Client: My target is a nucleotide-binding domain containing protein from Kibdelosporangium philippinense, with this sequence: MGAAKPGPLSLSSNPPLSGKAAVLACGPSEQVTAMINAGRPDVPLIRSTPERVPELALDLVERGCRRLVVAGTEASHAVVSALGITSGTIGELEDAGVPWIHTRDLALLLVPDGFGEPELFVDATAT

My starting binder is a nanobody: QVQLQESGGGLVQPGGSLRLSCAASGTSLSKGHLGWYRQAPGKERELVASIYPSGFTVYAESVEGRFTISRDNVKNTLYLQMNSLKPEDTAMYYCRDNDRGSWGQGTQVTVSS

This is the structural model for those sequences.
Amino acid sequence: MGAAKPGPLSLSSNPPLSGKAAVLACGPSEQVTAMINAGRPDVPLIRSTPERVPELALDLVERGCRRLVVAGTEASHAVVSALGITSGTIGELEDAGVPWIHTRDLALLLVPDGFGEPELFVDATAT
Amino acid sequence: QVQLQESGGGLVQPGGSLRLSCAASGTSLSKGHLGWYRQAPGKERELVASIYPSGFTVYAESVEGRFTISRDNVKNTLYLQMNSLKPEDTAMYYCRDNDRGSWGQGTQVTVSS
Repeated sequence: MGAAKPGPLSLSSNPPLSGKAAVLACGPSEQVTAMINAGRPDVPLIRSTPERVPELALDLVERGCRRLVVAGTEASHAVVSALGITSGTIGELEDAGVPWIHTRDLALLLVPDGFGEPELFVDATAT
Repeated sequence: QVQLQESGGGLVQPGGSLRLSCAASGTSLSKGHLGWYRQAPGKERELVASIYPSGFTVYAESVEGRFTISRDNVKNTLYLQMNSLKPEDTAMYYCRDNDRGSWGQGTQVTVSS
């Protein structure tokens, strides 16, 4: 239950996710701070730039990530492009009306800049 | 200033088809995350379909296989092709630029025998 710090969960040192959730975030946010404070060692939180996010997303999926939260408008567009996915279905809505999108093997929560309450990432990665 | 204008709604019998258009001015739709939403009387507005800049499309389960979202970058227009229409598809339909939060004014679709 201990805190998962950014950085130690970097791409090159990440353990297999075993179908668990991960968060890719660009820039500081209340949601990133809340994830750090909640101490989620089983949920990688990777902070990066939109330019690096595509390769990080591909690595997470290759390592078995089943639920991927992407924070940032540019980051979200870049991840969708990099994953090469063609279609998805609207699933459950998180707070602020942001929907999970279900694809064949991956659920995506694509969070635009400035959307959501501080606990959005903590709640989305629960269970 | 961004303006979105929907058209193509109307009255159609069950099983029929309609194509909605959303013409944009003041912004390019080619790089946006765009969507169609609908609101039936007494219900909350719901996402029907959206499309990302990459061409990735997302649909509500209730319309999957019947509706197709597309974009024409030359005409700067978003489309919703609606086939096999059902009475429960009756609603005011809105287009939206999801990155900016901009809405169109809506076009009414009524499916009635």

Where do they meet?

Consultant: The structures and binding outcomes here all come from computation, not measurement. Numbering runs sequentially along each chain, with no antibody scheme.

The binder's CDR2 lies along a target strand, where its Thr57 and Tyr59 form backbone hydrogen bonds with the target's Thr86, Gly88 and Ile90. Binder Tyr52 and Phe56 sit between that strand and a target helix bearing His77 and Val80. From CDR3, Asp99 hydrogen-bonds to target His77, while framework residues Leu47 and Glu64 meet target Ile90 and Thr89, respectively.

Client: I only have budget for variants predicted to improve binding. Does F56Q qualify?

Consultant: It doesn't; predicted binding drops sharply. The binder's Phe56 lies against a patch that includes target Val80, Ile85 and Ile101, and with glutamine the model finds no reliable placement. A flexible, polar amide is probably a poor substitute for a ring among these greasy side chains.

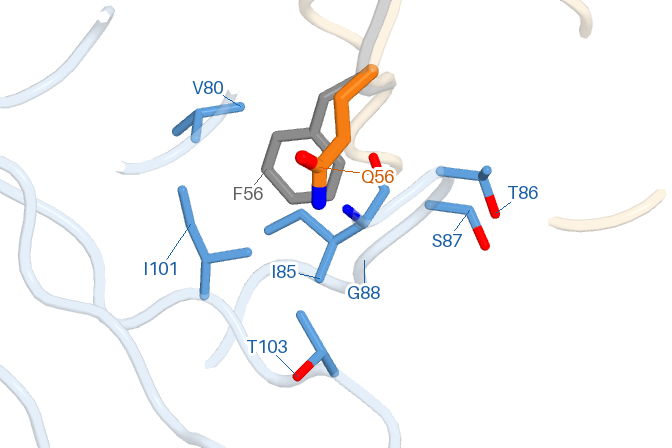
F56Q laid onto the earlier pose near target Val80, Ile85 and Ile101, with the old side chain gray, the new one orange and target residues blue. Here and below, any dashes link polar atoms that lie close in one sampled model; the text goes by what most predictions agree on, which may be fewer bonds.

Client: Would a variant with S54F and V58I be expected to bind less well than the starting design?

Consultant: No, it is predicted to bind better, and becomes the best design so far. In CDR2, Ser54 touches only target Ser81, whereas phenylalanine spreads over the helix at Thr73, Ser76, His77 and Val80. Binder Ile58 keeps valine's contacts with target Gly88, Ile90 and Ile101, trading Thr89 for Pro99.

The pose shifts: binder Tyr52 and Pro53 leave the helix, and Phe56 reaches target Leu110. Burying more nonpolar surface plausibly helps, but neither mutation can be credited alone.

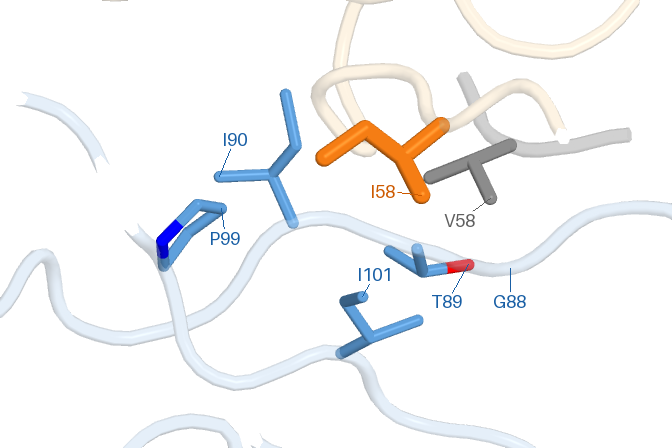
V58I beside target Gly88, Thr89, Ile90, Pro99 and Ile101.

Client: If I58H were made, would predicted binding suffer?

Consultant: Yes, badly. The binder's Ile58 nestles among target Ile90, Pro99 and Ile101, and histidine leaves the docking uncertain. Its flat, polar ring seems ill suited to that hydrocarbon pocket.

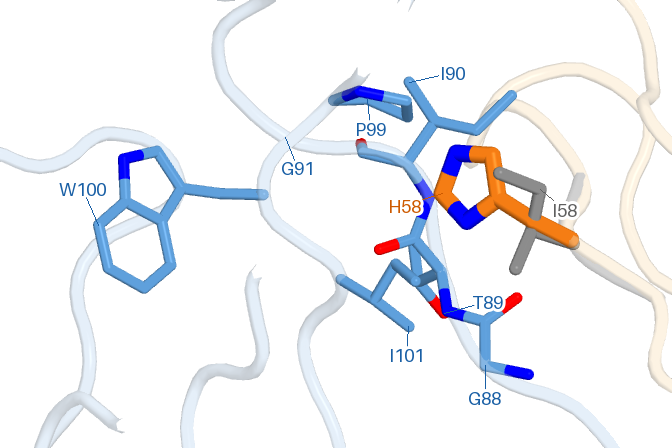
I58H laid onto the earlier pose near target Ile90, Pro99 and Ile101.

Client: True or false: compared with the best design so far, Y52A with F54N changes predicted binding very little.

Consultant: False; it deteriorates greatly. The binder gives up Tyr52's ring against target Ile101 and Leu110, and Phe54's against the helix. No dependable complex emerges. Losing so much aromatic surface is the likely cause, though the two effects can't be separated here.

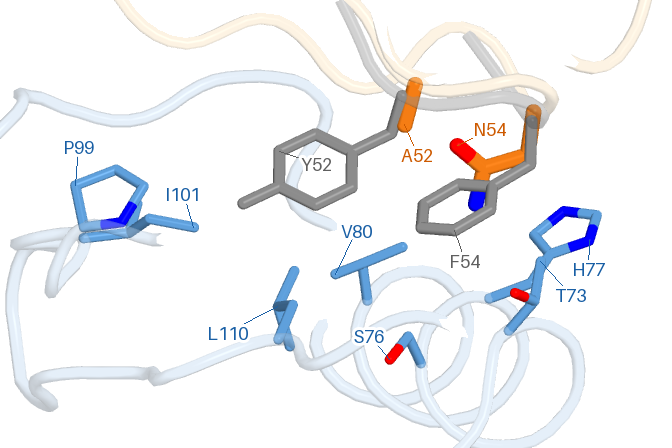
Y52A and F54N laid onto the earlier pose near target His77, Val80, Ile101 and Leu110.

Client: Imagine the best design so far with only F54Y and Y59V added. How would its predicted affinity compare?

Consultant: It would be lower. Binder Tyr54 touches the same helix residues as phenylalanine, and Val59 keeps the backbone bonds to target Gly88 and Ile90. However, binder Tyr52 loses target Leu110, and Glu64 loses its hydrogen bond to target Thr89. Either mutation could be disturbing those neighbors.

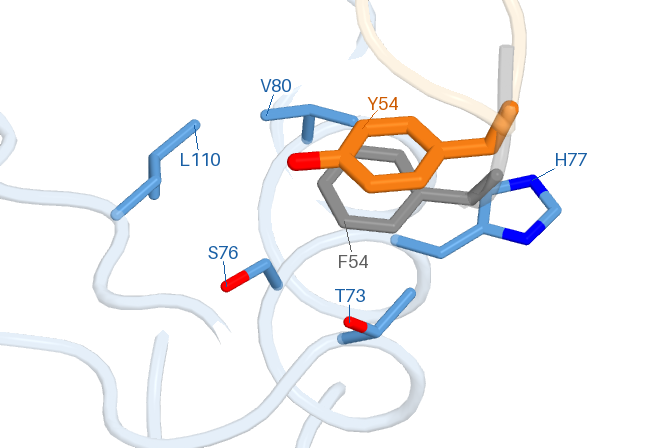
F54Y beside target Thr73, Ser76, His77 and Val80.

Client: Is predicted binding gained or reduced with Y52S and I58L?

Consultant: Greatly reduced, and the binder has no clear position. Serine probably can't cover target Ile101 and Leu110 as Tyr52 does. Leucine stays hydrophobic but branches differently from Ile58, which may matter beside target Ile90 and Pro99. The pairing hides whether leucine alone would be tolerated.

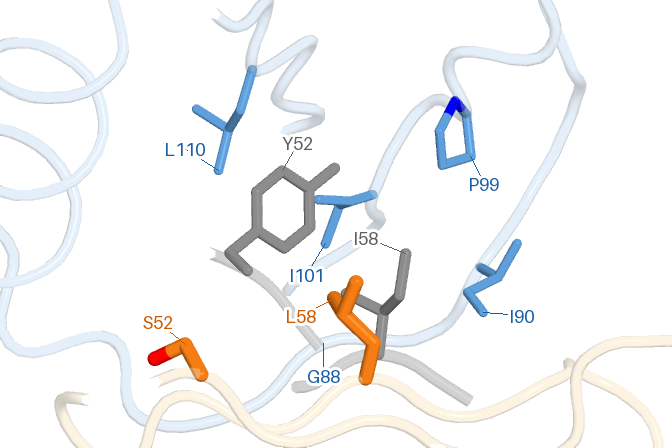
Y52S and I58L near target Ile90, Pro99, Ile101 and Leu110.

Client: Does D99W earn a place in my budget for predicted improvements?

Consultant: It does; predicted binding goes up, making this the best design so far. After the earlier shift in pose, the binder's Asp99 only grazes target Phe115. Tryptophan rests against both Pro112 and Phe115 in that target loop, and binder His33 gains contact with target Pro99. A broad indole probably suits those two rings better than a small charged group does.

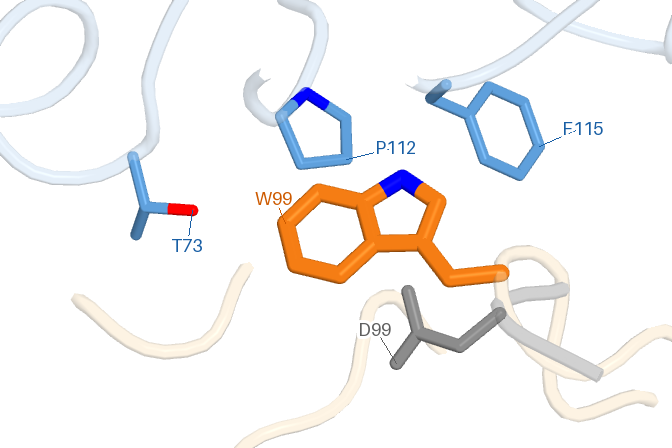
D99W with target Thr73, Pro112 and Phe115.

Client: Would the Y59L variant be expected to bind less well than this new design?

Consultant: Yes, predicted binding is much weaker. Binder Leu59 makes the same backbone bonds to target Gly88 and Ile90 as tyrosine, so the contacts don't explain the loss. Tyrosine may support the binder's own shape, but that is conjecture.

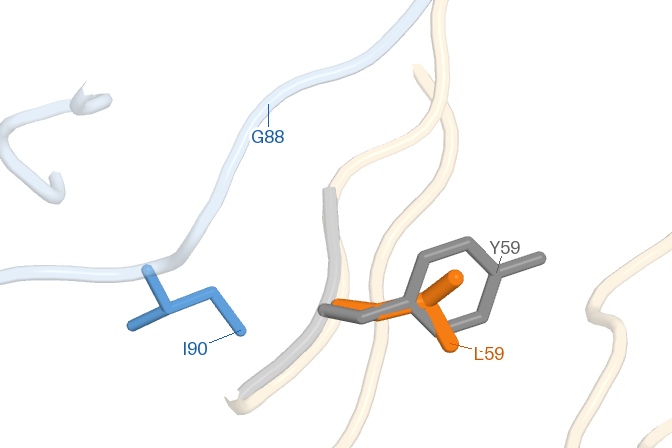
Y59L beside target Gly88 and Ile90.

Client: If G32H and H33R were made together, would predicted binding suffer?

Consultant: No, it would improve, and both carry forward in the best design so far. In CDR1, Gly32 has no steady partner, and histidine there just brushes target Asp113. Arg33 keeps His33's contact with target Pro99 and adds a hydrogen bond to the backbone of target Gly97, a natural use of arginine's long reach.

Binder Tyr52 and Phe54 also gain target Pro112, and Asn98 gains target Phe115, while Phe54 loses target Thr73 and Trp99 loses target Pro112. The new hydrogen bond may help, but the gain belongs to the pair.

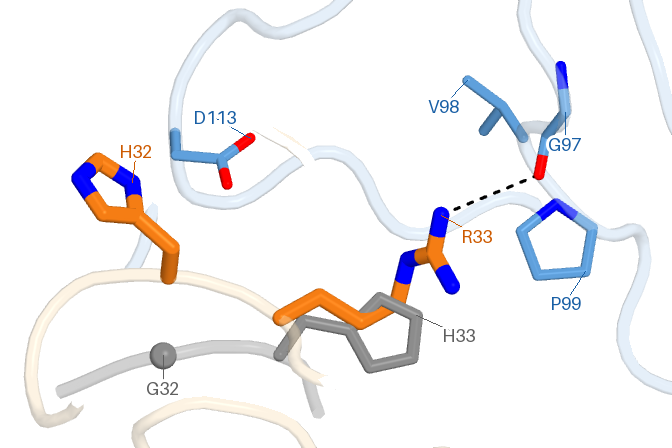
G32H and H33R near target Gly97, Val98, Pro99 and Asp113.

Client: True or false: adding R33T and F56Y makes little difference to predicted binding.

Consultant: False; it falls steeply, with no trustworthy arrangement of the two proteins. Threonine is probably too short to replace binder Arg33's bond to target Gly97. Tyrosine keeps the ring at binder position 56 but brings a hydroxyl to the nonpolar patch around target Ile85 and Ile101. Either could be costly.

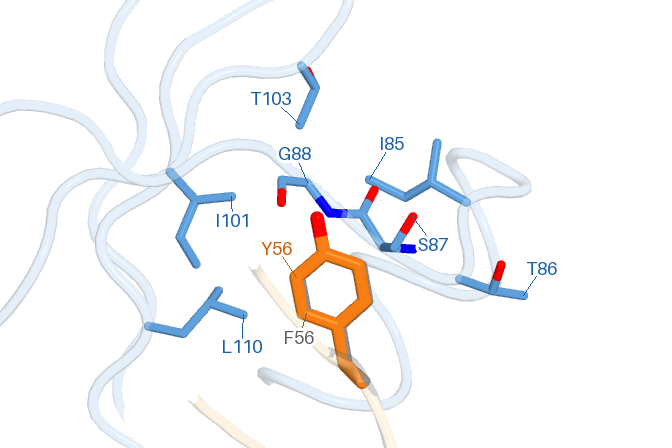
F56Y laid onto the earlier pose near target Ile85, Ile101 and Leu110.

Client: Picture a binder that differs from the best design so far only by Y52N. How does its modelled affinity compare?

Consultant: It is far lower. Binder Tyr52 now spans target Ile101, Leu110 and Pro112, and with asparagine the model can't settle on a binding mode. This single mutation shows that the position matters in its own right, probably because a large ring covers all three.

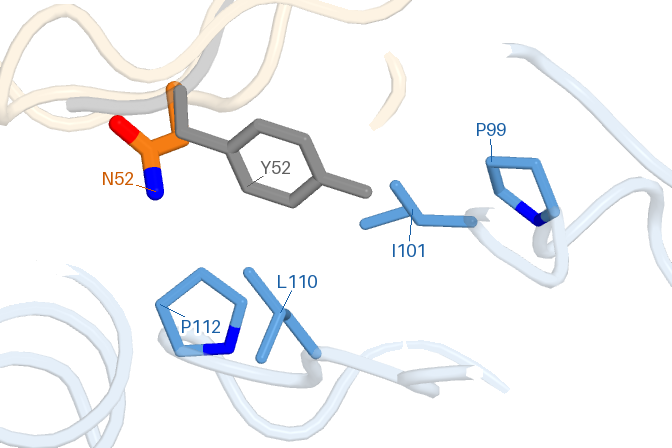
Y52N laid onto the earlier pose near target Ile101, Leu110 and Pro112.

Client: Do F54Y and Y59D together raise or reduce predicted binding?

Consultant: They reduce it severely, leaving the placement unresolved. Binder Phe54 bridges the target helix to Leu110 and Pro112, where a hydroxyl might be awkward. Aspartate puts a charge where Tyr59 pairs with the target strand. Since Y59L is damaging alone, position 59 could account for the loss without any fault in F54Y.

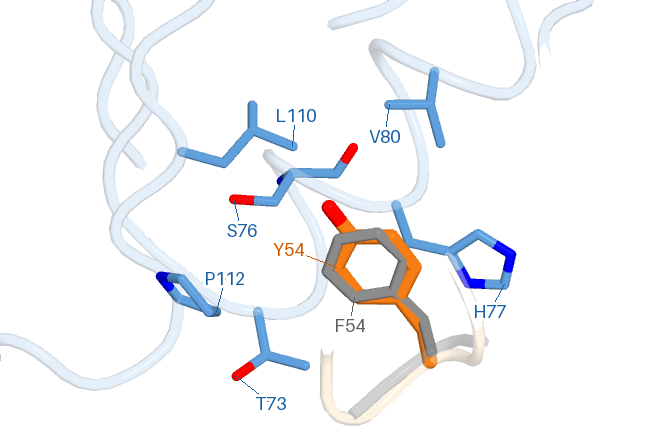
F54Y laid onto the earlier pose near target His77, Val80, Leu110 and Pro112.

Client: Would F56G qualify for my budget, going by the predictions?

Consultant: It wouldn't; expected binding plunges, and no convincing complex forms. Glycine removes the binder side chain that covers target Val80, Ile85, Ile101 and Leu110, and may loosen CDR2 too. As with glutamine, the missing hydrophobic ring looks like the problem.

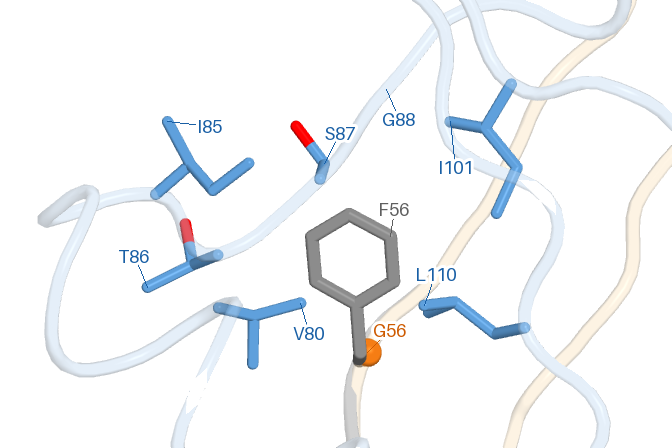
F56G laid onto the earlier pose near target Val80, Ile85, Ile101 and Leu110.

Client: Would a variant with K31W and F56P be expected to bind less well than the best design so far?

Consultant: Yes, far less well in the model, which can't place it with confidence. Binder Lys31, in CDR1, has no lasting target contact. Proline removes Phe56's aromatic ring and constrains the backbone just before the strand pairing. That could be enough, so we learn little about tryptophan at 31.

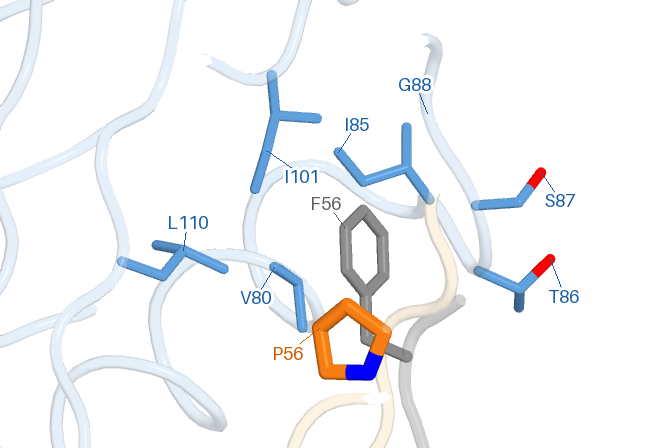
F56P laid onto the earlier pose near target Val80, Ile85, Thr86 and Ile101.

Client: If I made T57S and Y59A, would predicted binding suffer?

Consultant: Yes, it would. Binder Thr57's backbone bonds to target Thr86 and Gly88 give way to serine's faint contact with Ser87 and Gly88, although Ala59 keeps its own backbone bonds. Binder Phe54 also loses target Pro112, and Trp99 loses a hydrogen bond it makes to target Asp113 in the best design so far. Threonine's branched side chain favors an extended backbone, so serine may loosen the pairing, but losing Tyr59 could contribute too.

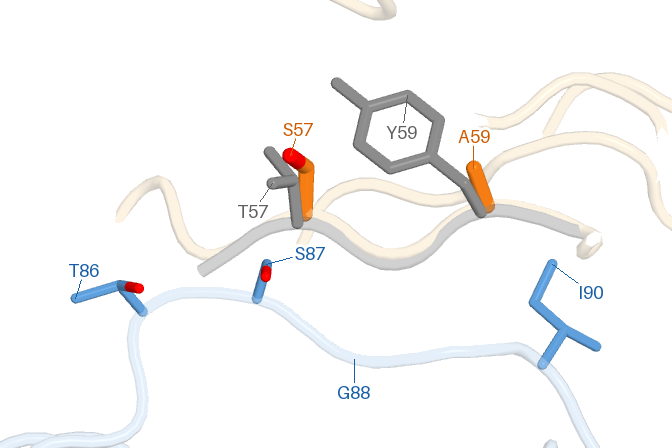
T57S and Y59A along target Thr86, Ser87, Gly88 and Ile90.

Client: True or false: T57Y leaves predicted binding nearly unchanged.

Consultant: False; it deteriorates. Binder Tyr57 retains both backbone bonds to target Thr86 and Gly88, so the contacts offer no explanation. Like serine, tyrosine lacks threonine's branch next to the backbone, which may help hold this stretch in shape.

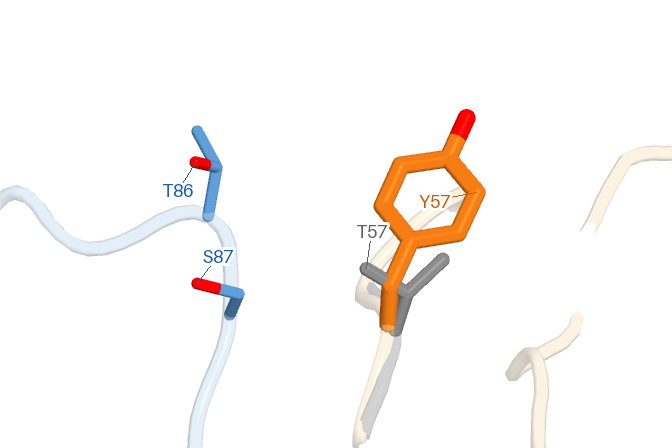
T57Y beside target Thr86 and Ser87.

Client: Imagine the best design so far carrying Y52I and N98Y. How would its predicted affinity compare?

Consultant: It would be much lower. Binder Ile52 touches target Pro99 in place of tyrosine's Ile101, Leu110 and Pro112. In CDR3, Asn98 hydrogen-bonds to target Asp113 and touches Phe115, whereas tyrosine merely skims target Asp95, Ala96 and Gly97.

The pose shifts, breaking binder Arg33's bond to target Gly97 and Leu47's contacts with target Ile90 and Pro99. New contacts from binder Phe54 to target Thr73, and from Phe56 to target Pro6 and Leu9, apparently don't compensate. Either mutation could drive the shift.

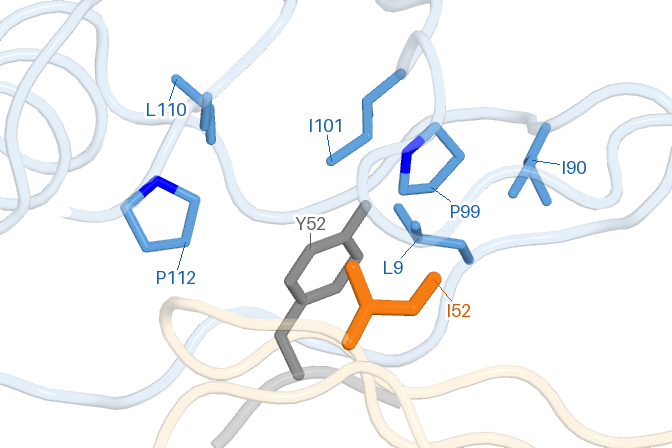
Y52I with target Ile90, Pro99, Ile101, Leu110 and Pro112.

Client: Which design comes out best overall?

Consultant: The one carrying G32H, H33R, S54F, V58I and D99W. It is predicted to bind far better than the start, with a confidently modelled interface. Its sequence is: QVQLQESGGGLVQPGGSLRLSCAASGTSLSKHRLGWYRQAPGKERELVASIYPFGFTIYAESVEGRFTISRDNVKNTLYLQMNSLKPEDTAMYYCRDNWRGSWGQGTQVTVSS

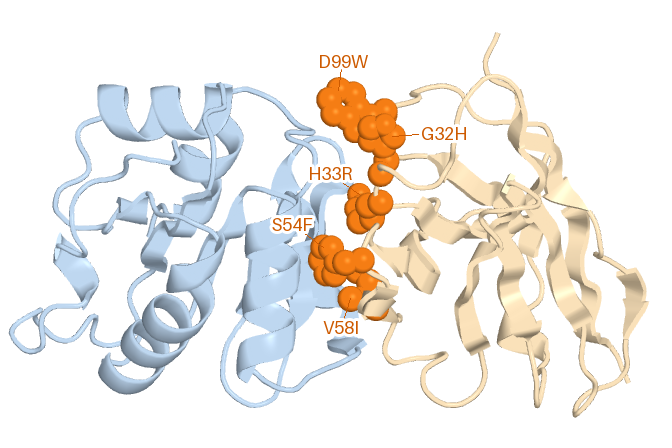
The whole final complex, with the target pale blue, the binder pale orange and side chains that differ from the start as orange spheres.

Client: So what does this target want from a binder?

Consultant: The predictions favor a hydrophobic CDR2 paired with the target strand. Binder Phe56 covers the patch around target Val80, Ile85 and Ile101, Tyr52 spans target Ile101, Leu110 and Pro112, and Phe54 lies on the helix. Binder position 58 suits a branched aliphatic residue such as isoleucine, between target Ile90 and Pro99. Thr57 and Tyr59 are worth keeping, even though they bond through their backbones.

Around that core, the predictions favor tryptophan at binder position 99, against the target loop from Asp113 to Phe115, with Asn98 beside it bonding to target Asp113. They also favor the binder's His32 and Arg33 as a pair, with the arginine reaching the target backbone at Gly97.

They argue against small or polar replacements for the binder's rings at 52 and 56, against histidine at 58, and against assuming that a side chain is free to change because its backbone makes the contacts.